Interviewer: The target is a polymerase nucleotidyl transferase domain-containing protein from Chlamydiota, perhaps one domain of it: MLLKSASKILKQHKEELAEQGGRSLAIFGSVARNESTSKSDVDILIDFDSKRGVFAFVGLKSYLENLLDCNIDLVTKDALHPALKSKILCEAENVF
The binder is a nanobody, numbered sequentially along its chain, and it starts as: QVQLVESGGGLVQAGASLRLSCAASGSIDNYIIIFMGWYRQAPGKQRELVAAITVADDRPNYADSVKGRFTISRDRAKNMVYLQMNSLKPEDTAVYYCNFDAIYRARLSQSWGQGTQVTVSS
Which part of the target is in play?

Designer: A mostly greasy patch. Helices supply V54, F55, F57, V58, K61, A79, L84 and I88; strands supply D73, L74, V75 and T76; loops add F28, L80 and H81. The charges are few: K61 is positive, D73 negative. The model can't place the starting binder reliably. Structures and rankings here are all computed, and no experiment stands behind them.

Interviewer: The first variant makes four replacements: F35L in CDR1, A52V and N61W in CDR2, and Y104K in CDR3. What do the old residues do?

Designer: Nothing we can read, because the starting pose is unreliable. The variant is inferior by the score, so the starting design remains the baseline. The new side chains have no trustworthy placement either, so the contacts don't explain the result.

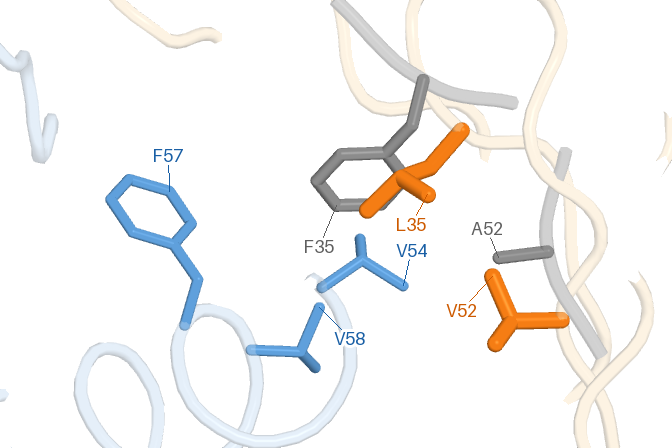
F35L and A52V near target residues V54, F57 and V58, with old side chains in gray, new ones in orange and the target in blue. Here and below, any dashes link polar atoms that lie close in one sampled model; a bond that most other predictions lack is treated as absent in the text.

Interviewer: Next come I32G in CDR1 and N61D in CDR2.

Designer: Again, the old residues have no dependable contacts. This variant is superior by the score and becomes the baseline. Now there is a pose to read: G32 pairs backbone to backbone with the target's A79, while D61's side chain hydrogen-bonds to the backbone of V54 and rests against F55. The compact, charged aspartate probably suits that spot, though the two replacements arrive together.

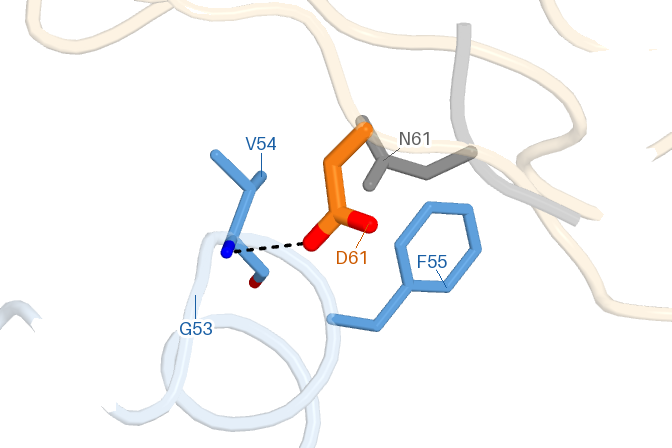
N61D beside target residues G53, V54 and F55.

Interviewer: What about A52S with D61N, both in CDR2?

Designer: In the baseline, A52 sits against the target's V54, and D61 holds the V54 backbone and touches F55. By the score, the variant is far inferior, and the baseline stands. Neither new residue keeps a reliable contact. Asparagine is about the size of aspartate but has no charge, which may matter here; the pair can't separate that from A52S.

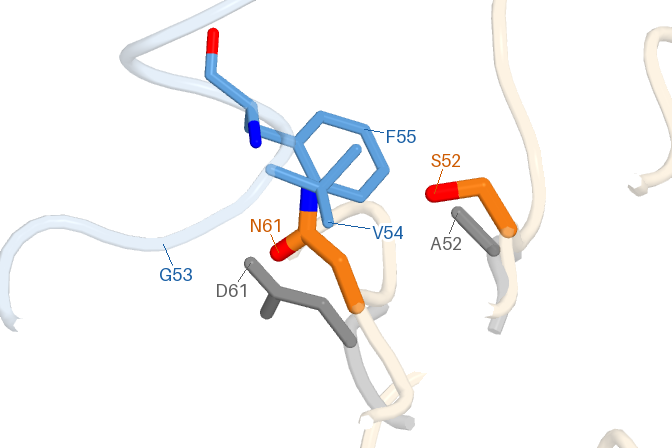
D61N and A52S beside target residues G53, V54 and F55, with the variant laid onto the earlier design's pose.

Interviewer: Then G32S in CDR1, D61N in CDR2 and A102G in CDR3?

Designer: G32 has its backbone pairing with A79, D61 its bond to V54 and contact with F55, and A102 only grazes the target's D73. The variant turns out far inferior by the score, so nothing is carried forward. All three positions lose their dependable placement. Losing the charge at 61 is again a plausible contributor, not a proven one.

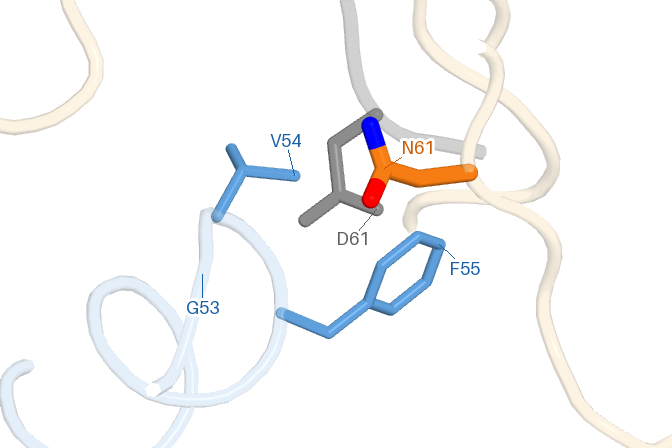
D61N beside target residues G53, V54 and F55.

Interviewer: The next variant has Y31D and I34V in CDR1, T54R in CDR2 and Y104P in CDR3.

Designer: Y31 lies on the target's H81, I34 on F57 and A79, and Y104 on L84; T54 just brushes V54. The score calls the variant inferior, and the baseline is unchanged. None of the four replacements has a reliable contact. One likely factor is that proline lacks the aromatic surface that tyrosine offers L84.

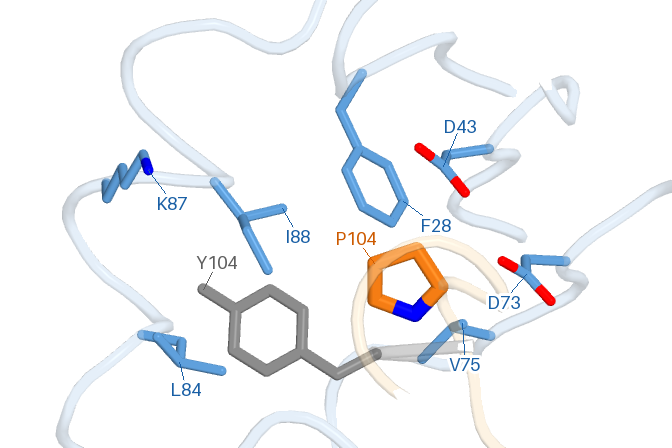
Y104P near target residues F28, D43, D73, V75, L84, K87 and I88, with the variant laid onto the earlier design's pose.

Interviewer: And Y31Q in CDR1 with D61Y in CDR2?

Designer: These replace the tyrosine lying on H81 and the aspartate that bonds to V54's backbone and touches F55. It is a far inferior variant by the score; the baseline holds. Both contacts vanish from the confident picture. Tyrosine at 61 is bulkier and uncharged, which probably fits this spot poorly, but Y31Q could share the blame.

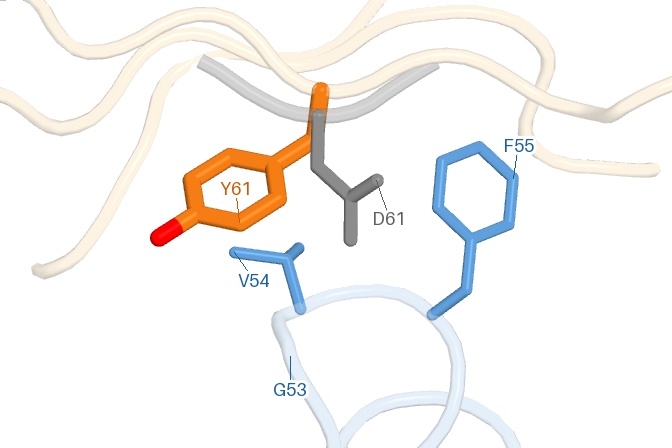
D61Y beside target residues G53, V54 and F55.

Interviewer: Now Y31S and I34F in CDR1, with R105G in CDR3.

Designer: Y31 still covers H81, and I34 touches F57 and A79. The binder's R105 sits close to the target's K61, two positive charges together. The variant is superior by the score, and it's the new baseline. S31 makes no lasting contact, F34 keeps F57 and A79, and G105 lightly meets H81 and L84. The pose shifts: Y104 reaches D43 and D73, and I103 trades V75 for H81, while D101 gives up its salt bridge with the target's K61. Relief of the repulsion at 105 may help, but no single replacement can claim the gain.

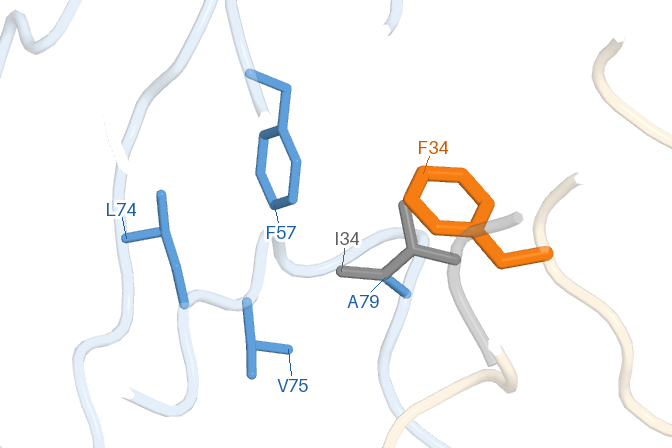
I34F near target residues F57, L74, V75 and A79.

Interviewer: F34L in CDR1, R59S and D61N in CDR2, and G105R in CDR3 come together next.

Designer: F34 rests on F57 and A79, R59 has no lasting contact, and G105 grazes H81 and L84. D61 touches G53 and F55 and bonds to the backbones of V54 and F55. By the score this is far inferior, so the baseline stays. L34 only grazes A79, N61 touches V54 and F55 without the hydrogen bonds, and S59 adds nothing. R105 meets D73 and D101 regains its salt bridge with K61, but A52 loses V54, I103 loses H81 and Y104 loses F28. Those gains apparently don't offset the losses.

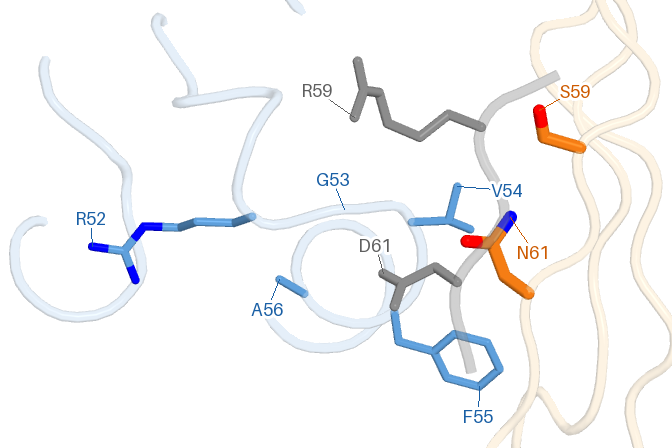
D61N and R59S near target residues R52, G53, V54, F55 and A56.

Interviewer: A smaller set: D61N in CDR2 and L108S in CDR3.

Designer: D61 has the contacts just described; L108 has no lasting one. The variant is inferior by the score and isn't kept. N61 still touches V54 and F55 but loses both backbone bonds, and Y104 lets go of D73. S108 is as idle as L108, so the lost bonding at 61 is the likelier reason.

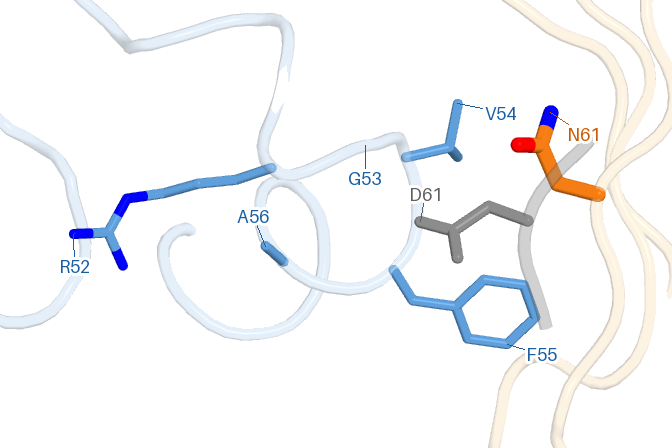
D61N near target residues R52, G53, V54, F55 and A56.

Interviewer: Suppose position 61 takes something large: D61W, with G105L in CDR3.

Designer: That replaces D61's bonds to V54 and F55 and G105's light touch on H81 and L84. The result is far inferior by the score, with the baseline untouched. Neither new side chain can be placed reliably. Tryptophan is large and uncharged, probably a poor stand-in for aspartate, though G105L clouds the reading.

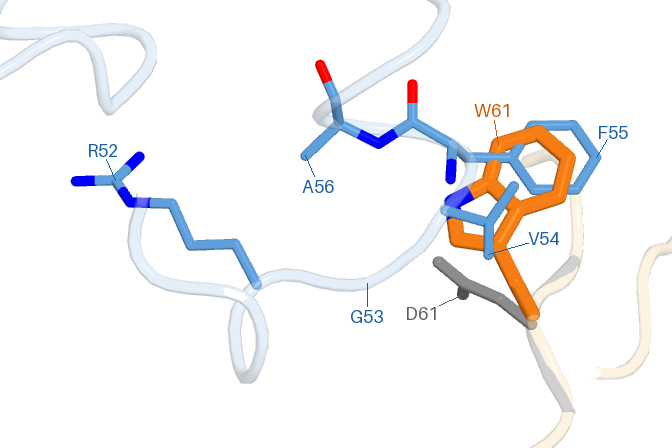
D61W near target residues R52, G53, V54, F55 and A56, with the variant laid onto the earlier design's pose.

Interviewer: D61N returns with two CDR3 replacements, Y104L and S109H.

Designer: Y104 is the busiest residue here. It touches F28, D43, D73, V75, L80, L84 and I88, and its backbone pairs with A79 and H81. D61 keeps its usual role, and S109 is idle. The variant scores far inferior and is dropped. No reliable contact remains at any of the three. Leucine is greasy but lacks tyrosine's aromatic ring and hydroxyl, a possible cost alongside D61N.

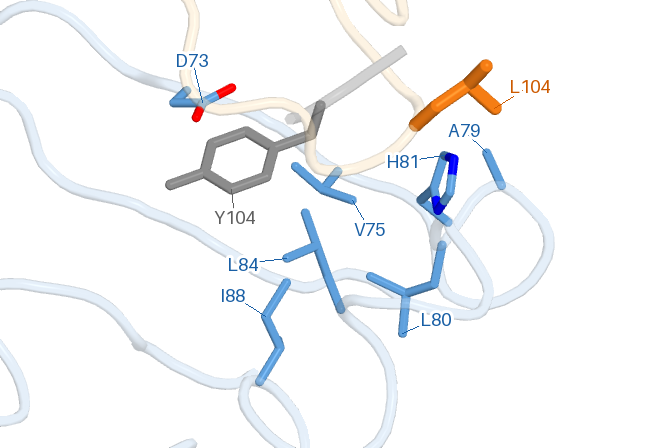
Y104L near target residues D73, V75, A79, L80, H81, L84 and I88.

Interviewer: Y104L also appears with D61G in CDR2 and with G105L and A106N in CDR3.

Designer: The old tyrosine and aspartate have those same broad contacts, while G105 and A106 only graze the target. It's far inferior by the score, and the baseline survives. L104 has no lasting contact and G61 merely brushes F55. L105 does settle on L84, and salt bridges form from D101 to K61 and from R107 to D73, but I103 loses H81 and N106 contributes nothing. The new contacts seem unable to replace what Y104 and D61 supplied.

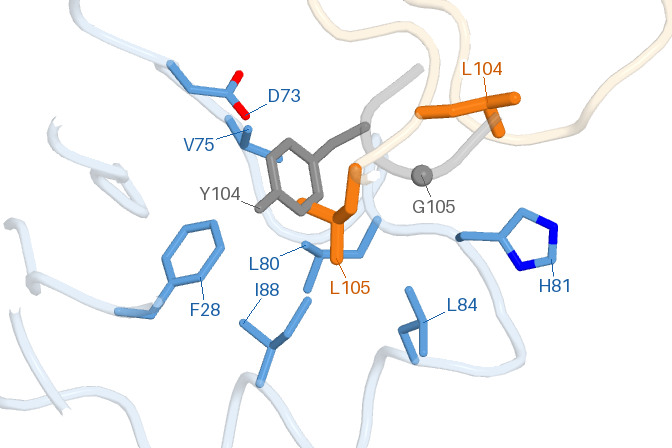
Y104L and G105L near target residues F28, D73, V75, L80, H81, L84 and I88.

Interviewer: T54W in CDR2 and Y104N in CDR3?

Designer: T54 grazes V54; Y104 has its wide set of contacts. The variant is again far inferior by the score, leaving the baseline alone. W54 gains a firm seat on G53 and V54, and F34 picks up T76 as the pose shifts, but N104 only skims V75. A small polar side chain probably can't cover what the tyrosine did.

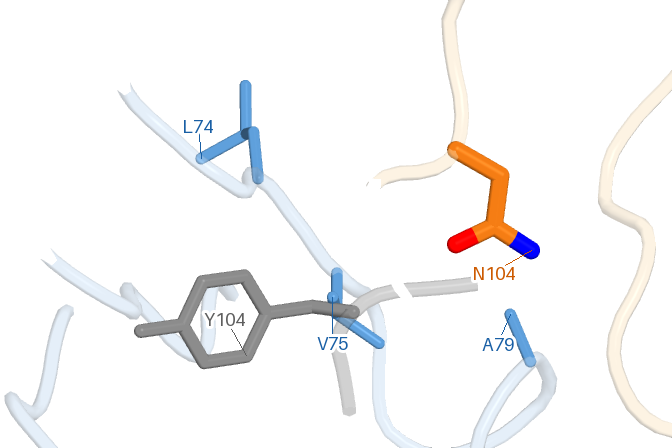
Y104N near target residues L74, V75 and A79, with the old binder laid onto the new pose.

Interviewer: Now F34L in CDR1 with D61Y in CDR2.

Designer: F34 covers F57 and A79, and D61 bonds to the backbones of V54 and F55. By the score, the variant is far inferior; the baseline continues. Neither replacement has a trustworthy contact. The loss of aspartate's charge fits the earlier pattern, but F34L changes too.

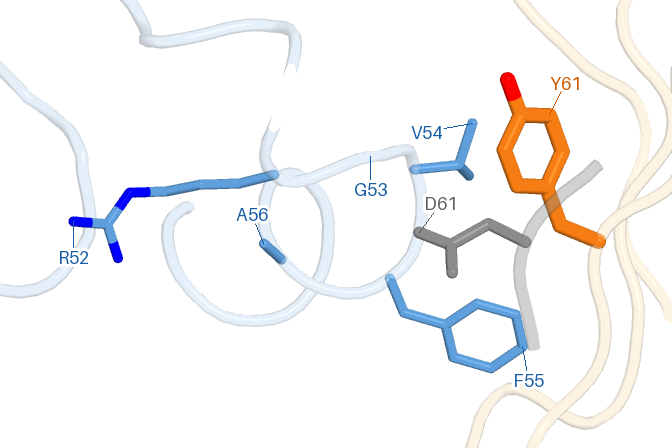
D61Y near target residues R52, G53, V54, F55 and A56.

Interviewer: The next has I33F in CDR1 and D101F, L108S and S109H in CDR3.

Designer: None of the four old residues has a lasting target contact. This one is superior by the score and becomes the baseline. F33 and F101 both rest on F57, with F101 also on K61. S108 hydrogen-bonds to D73, through its backbone and otherwise; H109 stays idle. The pose shifts, giving I103 V75 in place of H81, G105 a backbone pairing with H81, and A106 contact with I88. D61 loses its backbone bonds. Extra aromatic surface against F57 is a likely help, within a bundle of four.

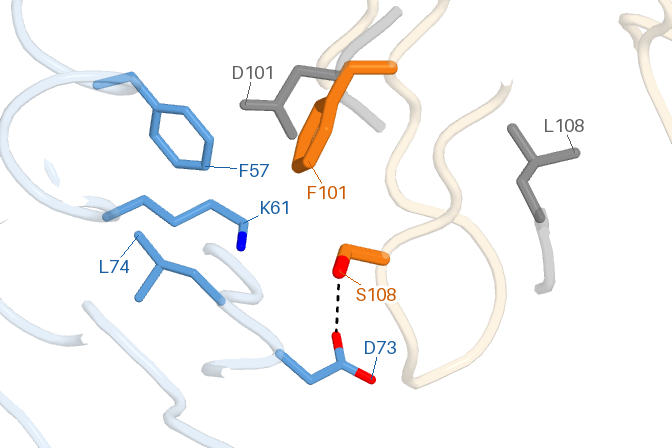
L108S and D101F near target residues F57, K61, D73 and L74, with the old binder laid onto the new pose.

Interviewer: Then F33Y in CDR1, with I103S, A106W and R107H in CDR3.

Designer: F33 touches F57; I103 covers F57, V75 and A79; A106 meets I88; R107 forms salt bridges with D41 and D73. The score puts the variant as inferior, so the baseline stays. Y33 keeps F57, and W106 spreads over F28, L84, K87 and I88. But S103 has only a hydrogen bond to T76's backbone, H107 just skims D73 and V75, and G105 loses H81. Swapping greasy isoleucine for small, polar serine is a probable cost.

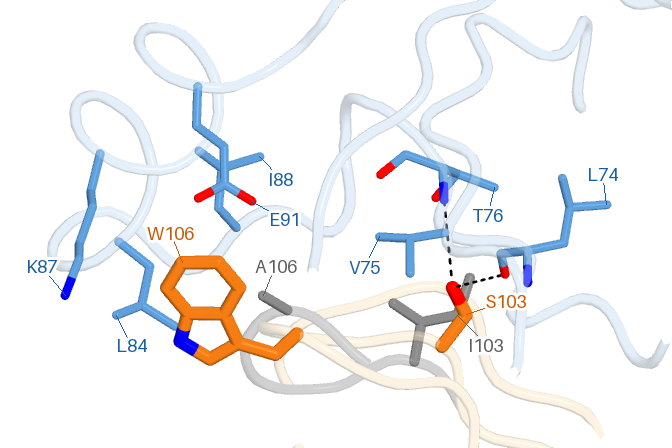
A106W and I103S near target residues L74, V75, T76, L84, K87, I88 and E91.

Interviewer: And F34G in CDR1 with A52S in CDR2?

Designer: In this pose F34 has no lasting contact, and A52 sits against V54. The variant is superior by the score and replaces the baseline. G34 is equally idle and S52 still sits against V54, so the contacts don't explain the gain.

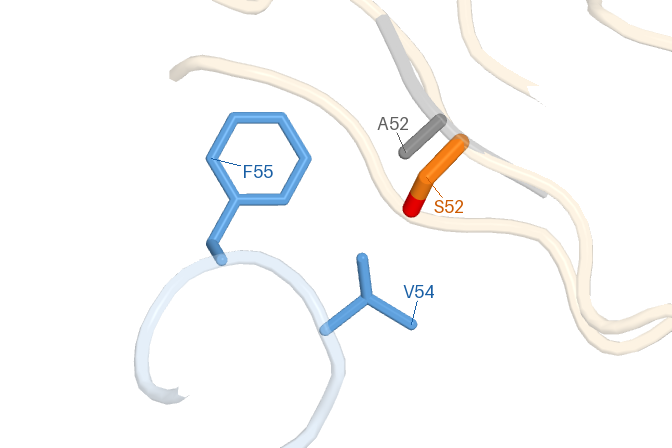
A52S beside target residues V54 and F55.

Interviewer: So which design ends up best?

Designer: That last one. It is far superior to the starting design by the score, and its predicted interface is confident. Its sequence is: QVQLVESGGGLVQAGASLRLSCAASGSIDNSGFGFMGWYRQAPGKQRELVASITVADDRPDYADSVKGRFTISRDRAKNMVYLQMNSLKPEDTAVYYCNFFAIYGARSHQSWGQGTQVTVSS

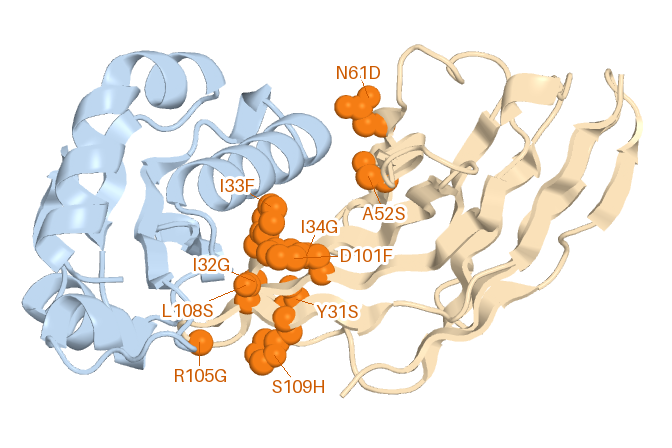
The whole final complex, with the target in pale blue, the binder in pale orange and the side chains that differ from the start as orange spheres.

Interviewer: What does this target want from a binder?

Designer: The predictions favor greasy, partly aromatic contacts framed by a few polar ones. F33 and F101 cover F57, F35 covers V54 and V58, and I103 needs to stay greasy against V75 and A79. Framework residues L49 and A63 add contact around F55.

At 61, they favor aspartate. Asparagine, tyrosine, tryptophan and glycine appear there only in inferior variants, always alongside other replacements. Its backbone bonds are absent from the final pose, though, so their exact worth is unclear. Serine at 52 is acceptable with D61 in place.

Near D73, R107 offers a salt bridge and S108 hydrogen bonds. L108S gains those only in the later pose, so context matters. At 105, glycine pairs with H81's backbone, while arginine and leucine appear in losing company. At 106, small alanine suffices against I88.

I'd avoid casual changes to Y104: lysine, proline, leucine and asparagine all come in inferior variants, even though the final pose shows no lasting contact for it. And a new contact isn't a gain in itself; W54 and W106 both make them in variants that score worse.